The target is FAD assembly factor SdhE from Alphaproteobacteria.

Target sequence: MAGHMNRELLLKEVKYRASYRGTLELDNVCRSLLPHLESLDDAELAAIAELLQQGENHLMSWLVEGGDVPEEWQLQVGLVRHFFKNRDKAVA

Starting nanobody (VHH), numbered sequentially: QVQLQESGGGLVQAGGSLRLSCAASGSLTSGQVMGWYRQAPGKQREFVAISMLSREFYAGSVKGRFTISRDNAKNTVYLQMNSLEPEDTAVYYCNVDQRPEFYWGQGTQVTVSA

Structure prediction before any mutation:
């Protein structure tokens, strides 16, 4: 059902939620998704939007502190972590 | 630590196909992400494809033409590249991401002639 949302609105939602986090660390990690959003389909974007609605303490644990990730979030967290680790390595 | 061995690059005419392989060895953990990046002359290294938790993600420029797959028994990731274009010319780098470690291969050259 998430794949039936208007893609433009979904992109705007993910961009907003990735860009306006409560800490600089989390903000930087989530912003690493931004260059790759056009490569994701609507279901993938919707799943990312749902992840980004989780509590800040959970997101800090999962995305920044290396904590164990609930099975239902492992794919989305893995994607964000992966792109964060790769954000500058091709340049450096 | 993990060591990566890439193979399969070469020269091919436009419209052709190549299959890249990257064998990983060493202290591998479960759940690792395996993938491919590429760097064309004068450009930044860019995302091509990753295999993560039985899902595949592709850069838009290669979707429908490239297929990533993996053989977990051999700890090997493959990139099947079909309908190659001159714009696909680049050094292709294997990547293994297994927290907290992140590894790159040495790269394999793919050259697509017009």
């Amino acid at each position: 059902m998430a794949g039936h949302m208007n893609r433009e609105l979904l992109l705007k939602e993910v961009k907003y939620r990735a860009s306006y986090r409560g800490t600089l660390e989390l903000d930087n990690v989530c912003r690493s998704l931004l260059p790759h959003l056009e490569s994701l389909d609507d279901a993938e974007l919707a799943a990312i939007a749902e992840l980004l609605q989780q509590g800040e303490n959970h997101l800090m644990s999962w995305l920044v502190e290396g904590g164990d990730v609930p099975e239902e979030w492992q794919l989305q967290v893995g994607l964000v972590r992966h792109f964060f680790k790769n954000r500058d390595k091709a340049v450096a | 630590q993990v060591q990566l061995q890439e193979s399969g690059g070469g020269l091919v005419q436009a419209g052709g196909s190549l299959r890249l392989s990257c064998a990983a060895s060493g202290s591998l953990t479960s759940g690792q992400v395996m993938g491919w990046y590429r760097q064309a002359p004068g450009k930044q290294r860019e995302f091509v494809a990753i295999s993560m938790l039985s899902r595949e993600f592709y850069a838009g420029s290669v979707k429908g033409r490239f297929t990533i797959s993996r053989d977990n028994a051999k700890n090997t990731v493959y990139l099947q590249m079909n309908s190659l274009e001159p714009e696909d010319t680049a050094v292709y780098y294997c990547n293994v991401d297994q927290r907290p470690e992140f590894y790159w291969g040495q790269g394999t050259q793919v050259t697509v002639s017009a």

All structures and binding changes here are computed predictions, not measurements.

The first mutant combines F57N, R99K and F102G. The binder's Phe57 (CDR2) lies against target Glu44, Leu75 and Leu79, while in CDR3, Arg99 meets the like-charged Arg81 and Phe102 rests on His82, Lys85 and Asn86. According to the prediction, these swaps make the binder far worse at holding the target. No reliable pose emerges. Removing two aromatic rings may cost too much nonpolar contact, but no swap is isolated.

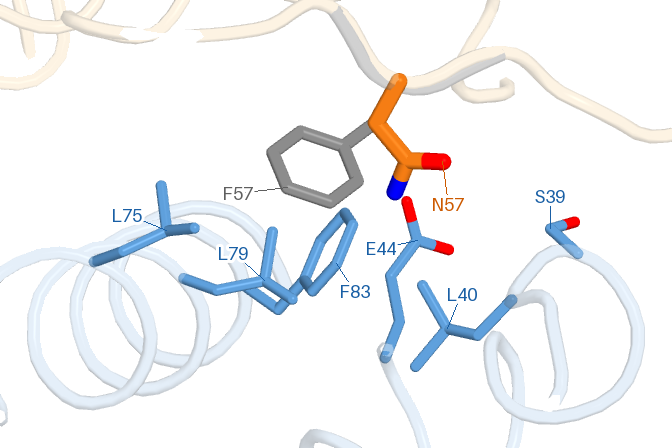
F57N overlaid on the earlier pose near Glu44, Leu75 and Leu79, with the old side chain gray, the new one orange and target residues blue. Throughout, dashed lines are the polar contacts of just the one model drawn; the text goes by what most predictions agree on, which may be fewer bonds.

R99G alone removes the side chain beside target Arg81. In terms of predicted binding, the mutant is about on par with the running best, which is retained. Gly99 hydrogen-bonds to Lys85 through its backbone. Relief of charge repulsion may offset the lost packing.

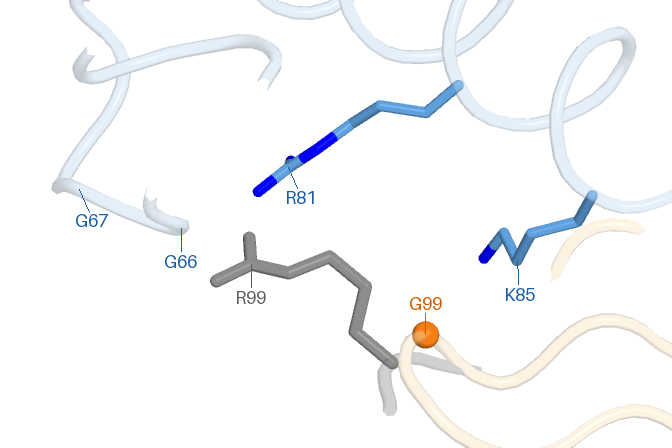
R99G near target Arg81 and Lys85.

N95P replaces a CDR3 asparagine that grazes target His82 and Asn86. The predicted call is reduced binding. Pro95 only brushes Asn86, and although binder Phe47 gains contact with Ser39 and Ile50 with Phe83, Asp97 loses its hydrogen bond to His82. Proline may distort the base of the loop.

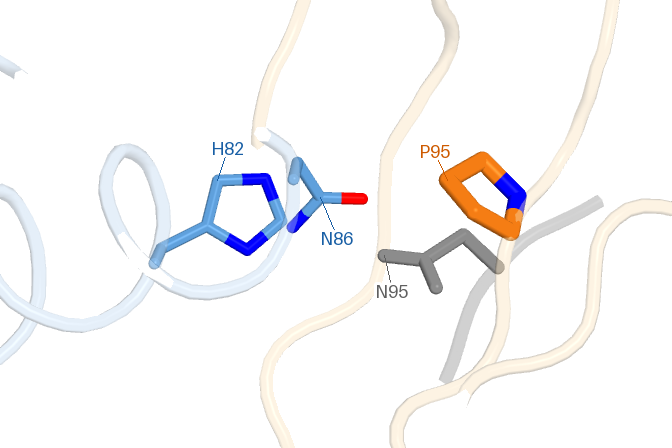
N95P with target His82 and Asn86.

I50R, F57L and E101A come together. Ile50 (CDR2) sits against target His82, Phe57 covers Glu44, Leu75 and Leu79, and Glu101 (CDR3) skims Lys85. In the model, this set seems strongly unfavorable to binding. The binder has no dependable placement. A long, charged arginine may fit poorly in the nonpolar site of Ile50, though the other swaps could contribute.

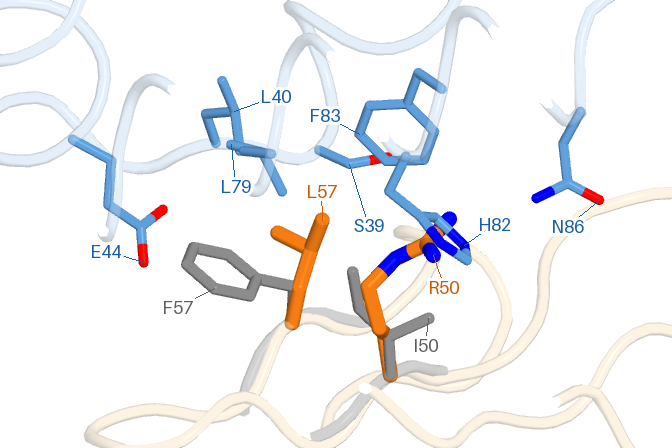
F57L and I50R overlaid on the earlier pose near target Leu79, His82 and Phe83.

L53V shortens a CDR2 side chain that rests on target Gln74 and Leu75. Relative to the running best, predicted binding deteriorates sharply, and the pose becomes uncertain. Valine branches closer to the backbone and may alter the loop's shape, but the contacts alone do not explain so large an effect.

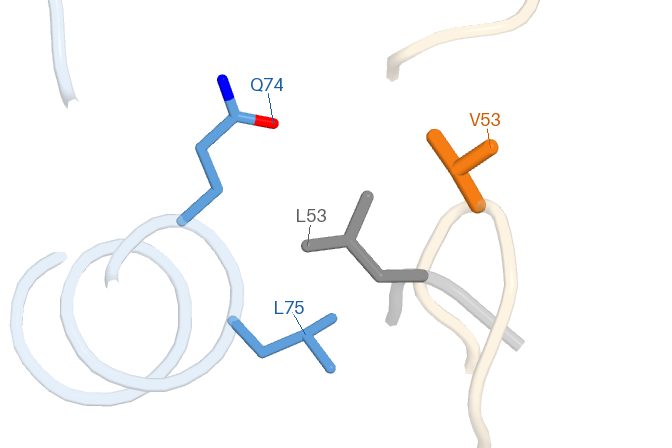
L53V with target Gln74 and Leu75.

The next mutant carries M52D, R55G and R99G. In CDR2, Met52 lies across target Leu75, Gly78 and Leu79, and Arg55 touches Leu75 and forms a salt bridge with Glu44; Arg99 adjoins Arg81. The prediction has this binder holding the target far less well, with no trustworthy pose. R99G is tolerated alone, so suspicion falls on CDR2, particularly on placing a carboxylate against leucines.

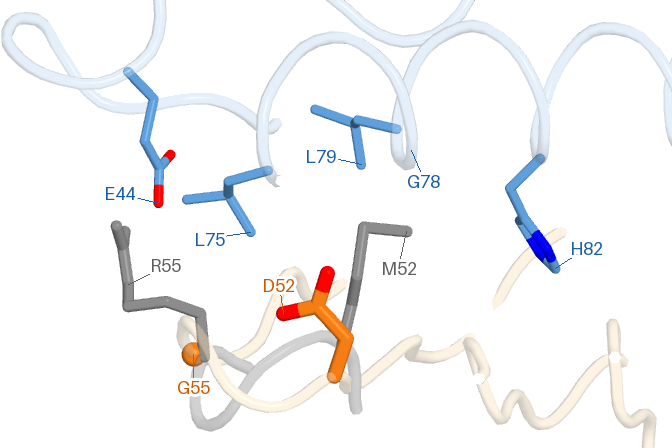
M52D and R55G overlaid on the earlier pose near target Glu44, Leu75 and Leu79.

F102S removes the ring that covers target His82, Lys85 and Asn86. For predicted binding, this mutant is superior to the running best and replaces it. Ser102 keeps contact with Lys85 and hydrogen-bonds to Asn86, while binder Tyr37 stops packing against Asn86. A small hydroxyl side chain probably suits this polar surface better than a phenyl ring.

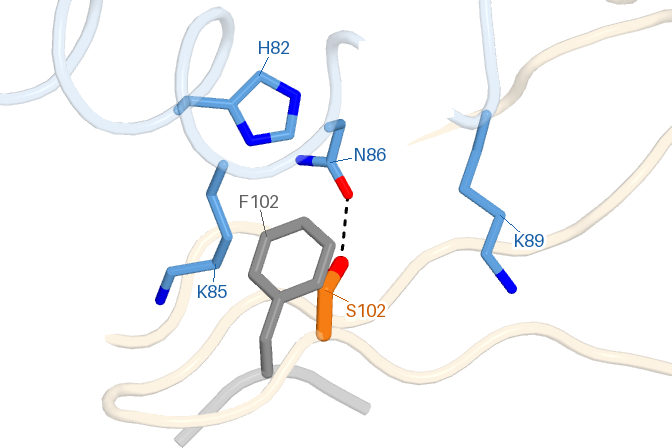
F102S with target His82, Lys85 and Asn86.

D97G, E101Q and S102E all alter CDR3. Asp97 hydrogen-bonds to target His82 and Asn86 and pairs with the charge of Lys85, Glu101 grazes Lys85, and Ser102 contacts Lys85 and Asn86. The computed verdict is greatly reduced binding. No convincing complex forms. Losing the Asp97 network is a plausible cause, as is crowding by the longer Glu102.

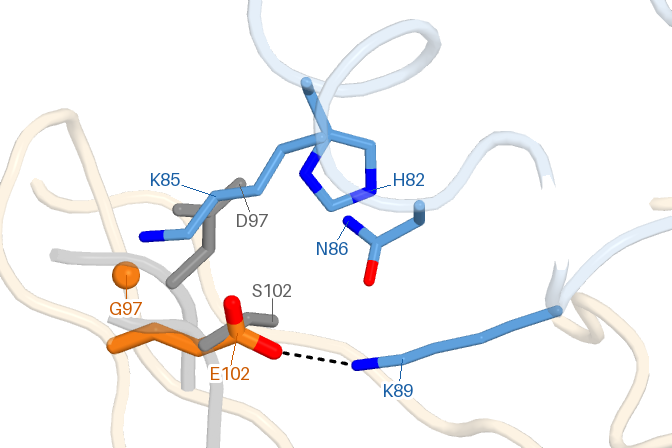
S102E and D97G with target His82, Lys85 and Asn86.

R55M, D97P and R99H follow. Arg55 now packs only on target Leu75, Asp97 engages His82, Lys85 and Asn86, and Arg99 lies near Arg81. Placed in the running best, the swaps appear highly unfavorable to modelled binding. Met55 keeps the Leu75 contact and His99 brushes Lys85. Pro97 touches Lys85 but offers neither hydrogen bonds nor a salt bridge, a likely source of the decline. Nearby contacts also rearrange, with binder Val33 leaving His82 and Tyr37 packing against it.

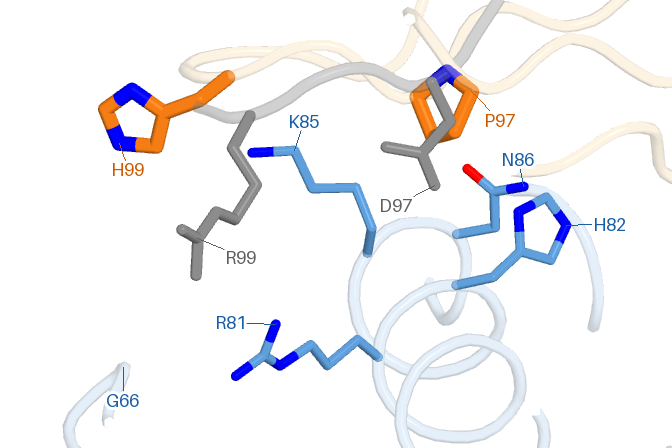
D97P and R99H with target Arg81, His82, Lys85 and Asn86.

L53V is next joined by N95D and Q98R. Leu53 rests on target Gln74 and Leu75, while in CDR3, Asn95 lightly contacts His82 and Asn86, and Gln98 skims Lys85. Predicted binding falls far below that of the running best, and the pose is unresolved. L53V alone does comparable damage, so little can be inferred about its companions.

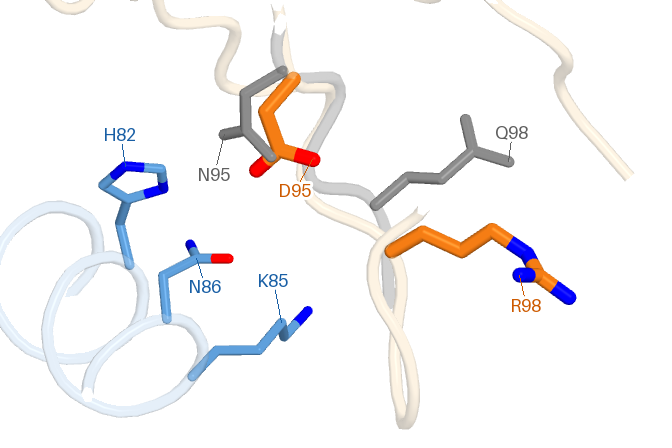
N95D and Q98R overlaid on the earlier pose near target His82, Lys85 and Asn86.

E56K, Y58F and Q98M change peripheral residues: Glu56 and Tyr58 in CDR2 graze target Glu44 and Ser39, respectively, and Gln98 grazes Lys85. According to the prediction, the binder becomes worse at holding the target. Lys56 finds no steady partner, Phe58 brushes Ser39 and Glu44, and the Met98 backbone bonds to Lys85. Binder Phe47 gains contacts, but Ile50 moves from His82 to Phe83 and Phe57 leaves Leu79. This shift in packing may outweigh the gains.

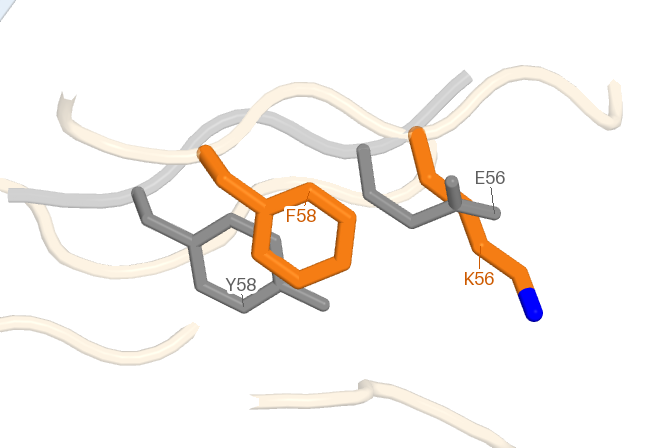
Y58F and E56K, with no target residue close enough to be drawn.

S54G, R55G and F57I remodel CDR2. Ser54 has no stable partner, Arg55 leans on target Leu75, and Phe57 covers Glu44, Leu75 and Leu79. In terms of predicted binding, the mutant is far superior and becomes the running best. Ile57 keeps the partners of Phe57, and both glycines brush Leu75. In the framework, Gln39 and Arg45 gain hydrogen bonds to the target backbone at Ala92 and Lys89, respectively, and Phe47 meets Ser39. Some contacts go, including Leu53 with Leu75 and Lys63 with Ser39. A slimmer, more flexible loop may let the framework settle closer, but no single swap can be credited.

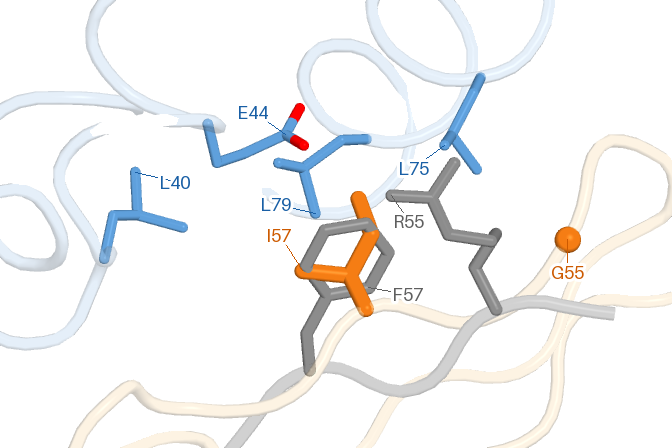
F57I and R55G with target Leu40, Glu44, Leu75 and Leu79.

I50L and D97M accompany the reversion S102F. Ile50 rests on target His82 and Phe83, Asp97 bonds to His82 and Asn86, and Ser102 bonds to Asn86; the latter two also touch Lys85. The predicted call is a steep reduction in binding, with no credible pose. Two polar side chains become nonpolar, which presumably leaves their target partners unsatisfied.

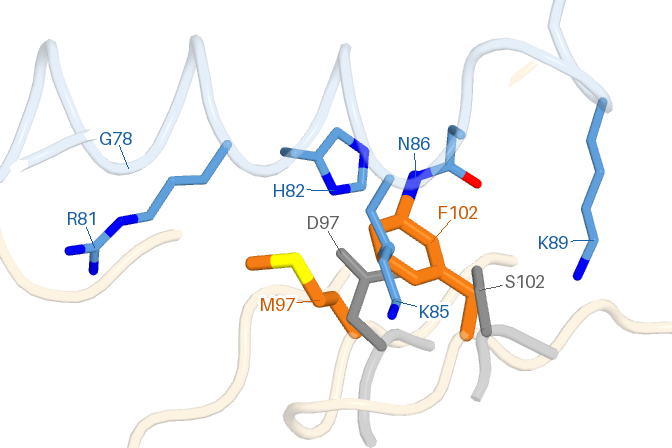
D97M and S102F with target His82, Lys85 and Asn86.

N95Q lengthens a side chain that now hydrogen-bonds to target Asn86. The swap seems essentially inconsequential for predicted binding and is not kept. Gln95 merely brushes His82 and Asn86, suggesting that this hydrogen bond contributes little.

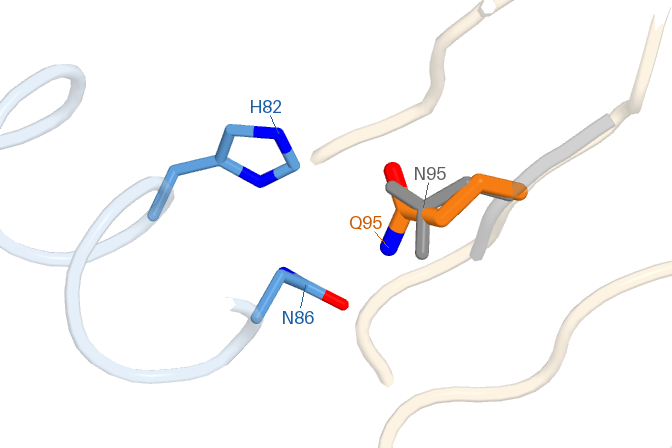
N95Q with target His82 and Asn86.

E101D shortens a residue whose backbone hydrogen-bonds to target Lys85. Relative to the running best, computed binding is about unchanged, and Glu101 stays. Asp101 preserves both the backbone bond and the negative charge, which probably explains the tolerance.

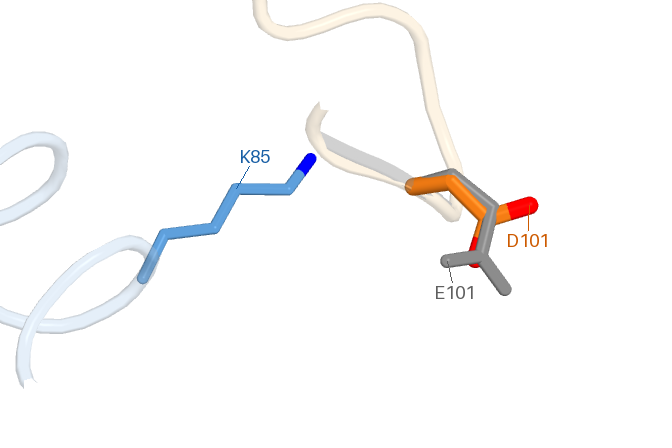
E101D with target Lys85.

I57H, D97Y and R99G are combined. Ile57 contacts target Glu44, Leu75 and Leu79, Asp97 engages His82, Lys85 and Asn86, and Arg99 skims Lys85. The model predicts a far weaker hold on the target and gives no reliable pose. Since R99G is neutral in the starting design, the likelier causes are a polar ring against the leucines and a bulky tyrosine in place of the carboxylate.

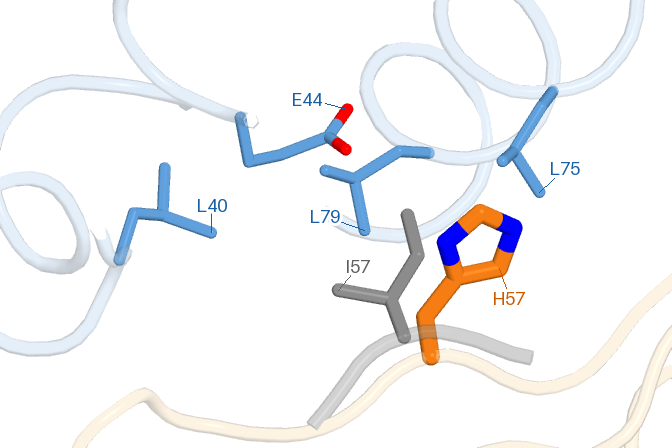
I57H overlaid on the earlier pose near target Glu44, Leu75 and Leu79.

The best design overall carries S54G, R55G, F57I and F102S. It has a confidently modelled interface and is predicted to bind far better than the start.

Final sequence: QVQLQESGGGLVQAGGSLRLSCAASGSLTSGQVMGWYRQAPGKQREFVAISMLGGEIYAGSVKGRFTISRDNAKNTVYLQMNSLEPEDTAVYYCNVDQRPESYWGQGTQVTVSA

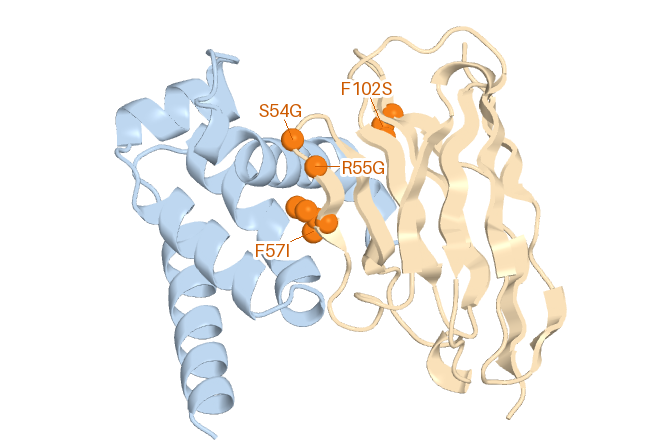
The final complex, with the target pale blue, the binder pale orange and side chains that differ from the start as orange spheres.

Against this target, the predictions favor nonpolar CDR2 side chains on the helical surface: binder Met52 and Ile57 against Leu75 and Leu79, and Ile50 against His82 and Phe83. Glycines at binder positions 54 and 55 do well alongside Ile57, so the salt bridge to target Glu44 appears dispensable. Target His82, Lys85 and Asn86 are best met by short polar CDR3 side chains, notably Asp97 and Ser102. The framework completes the interface, with Phe47 against target Ser39, Leu40 and Phe83, and Gln39, Arg45 and Trp104 along the target's C-terminal stretch. Binder positions 99 and 101 tolerate glycine and aspartate, respectively, and position 95 accepts glutamine.

The predictions disfavor valine at binder position 53, proline at 95 and phenylalanine at 102. They also argue against replacing Asp97, or placing charged or polar residues at 50, 52 or 57, although that evidence comes only from mutants with several swaps.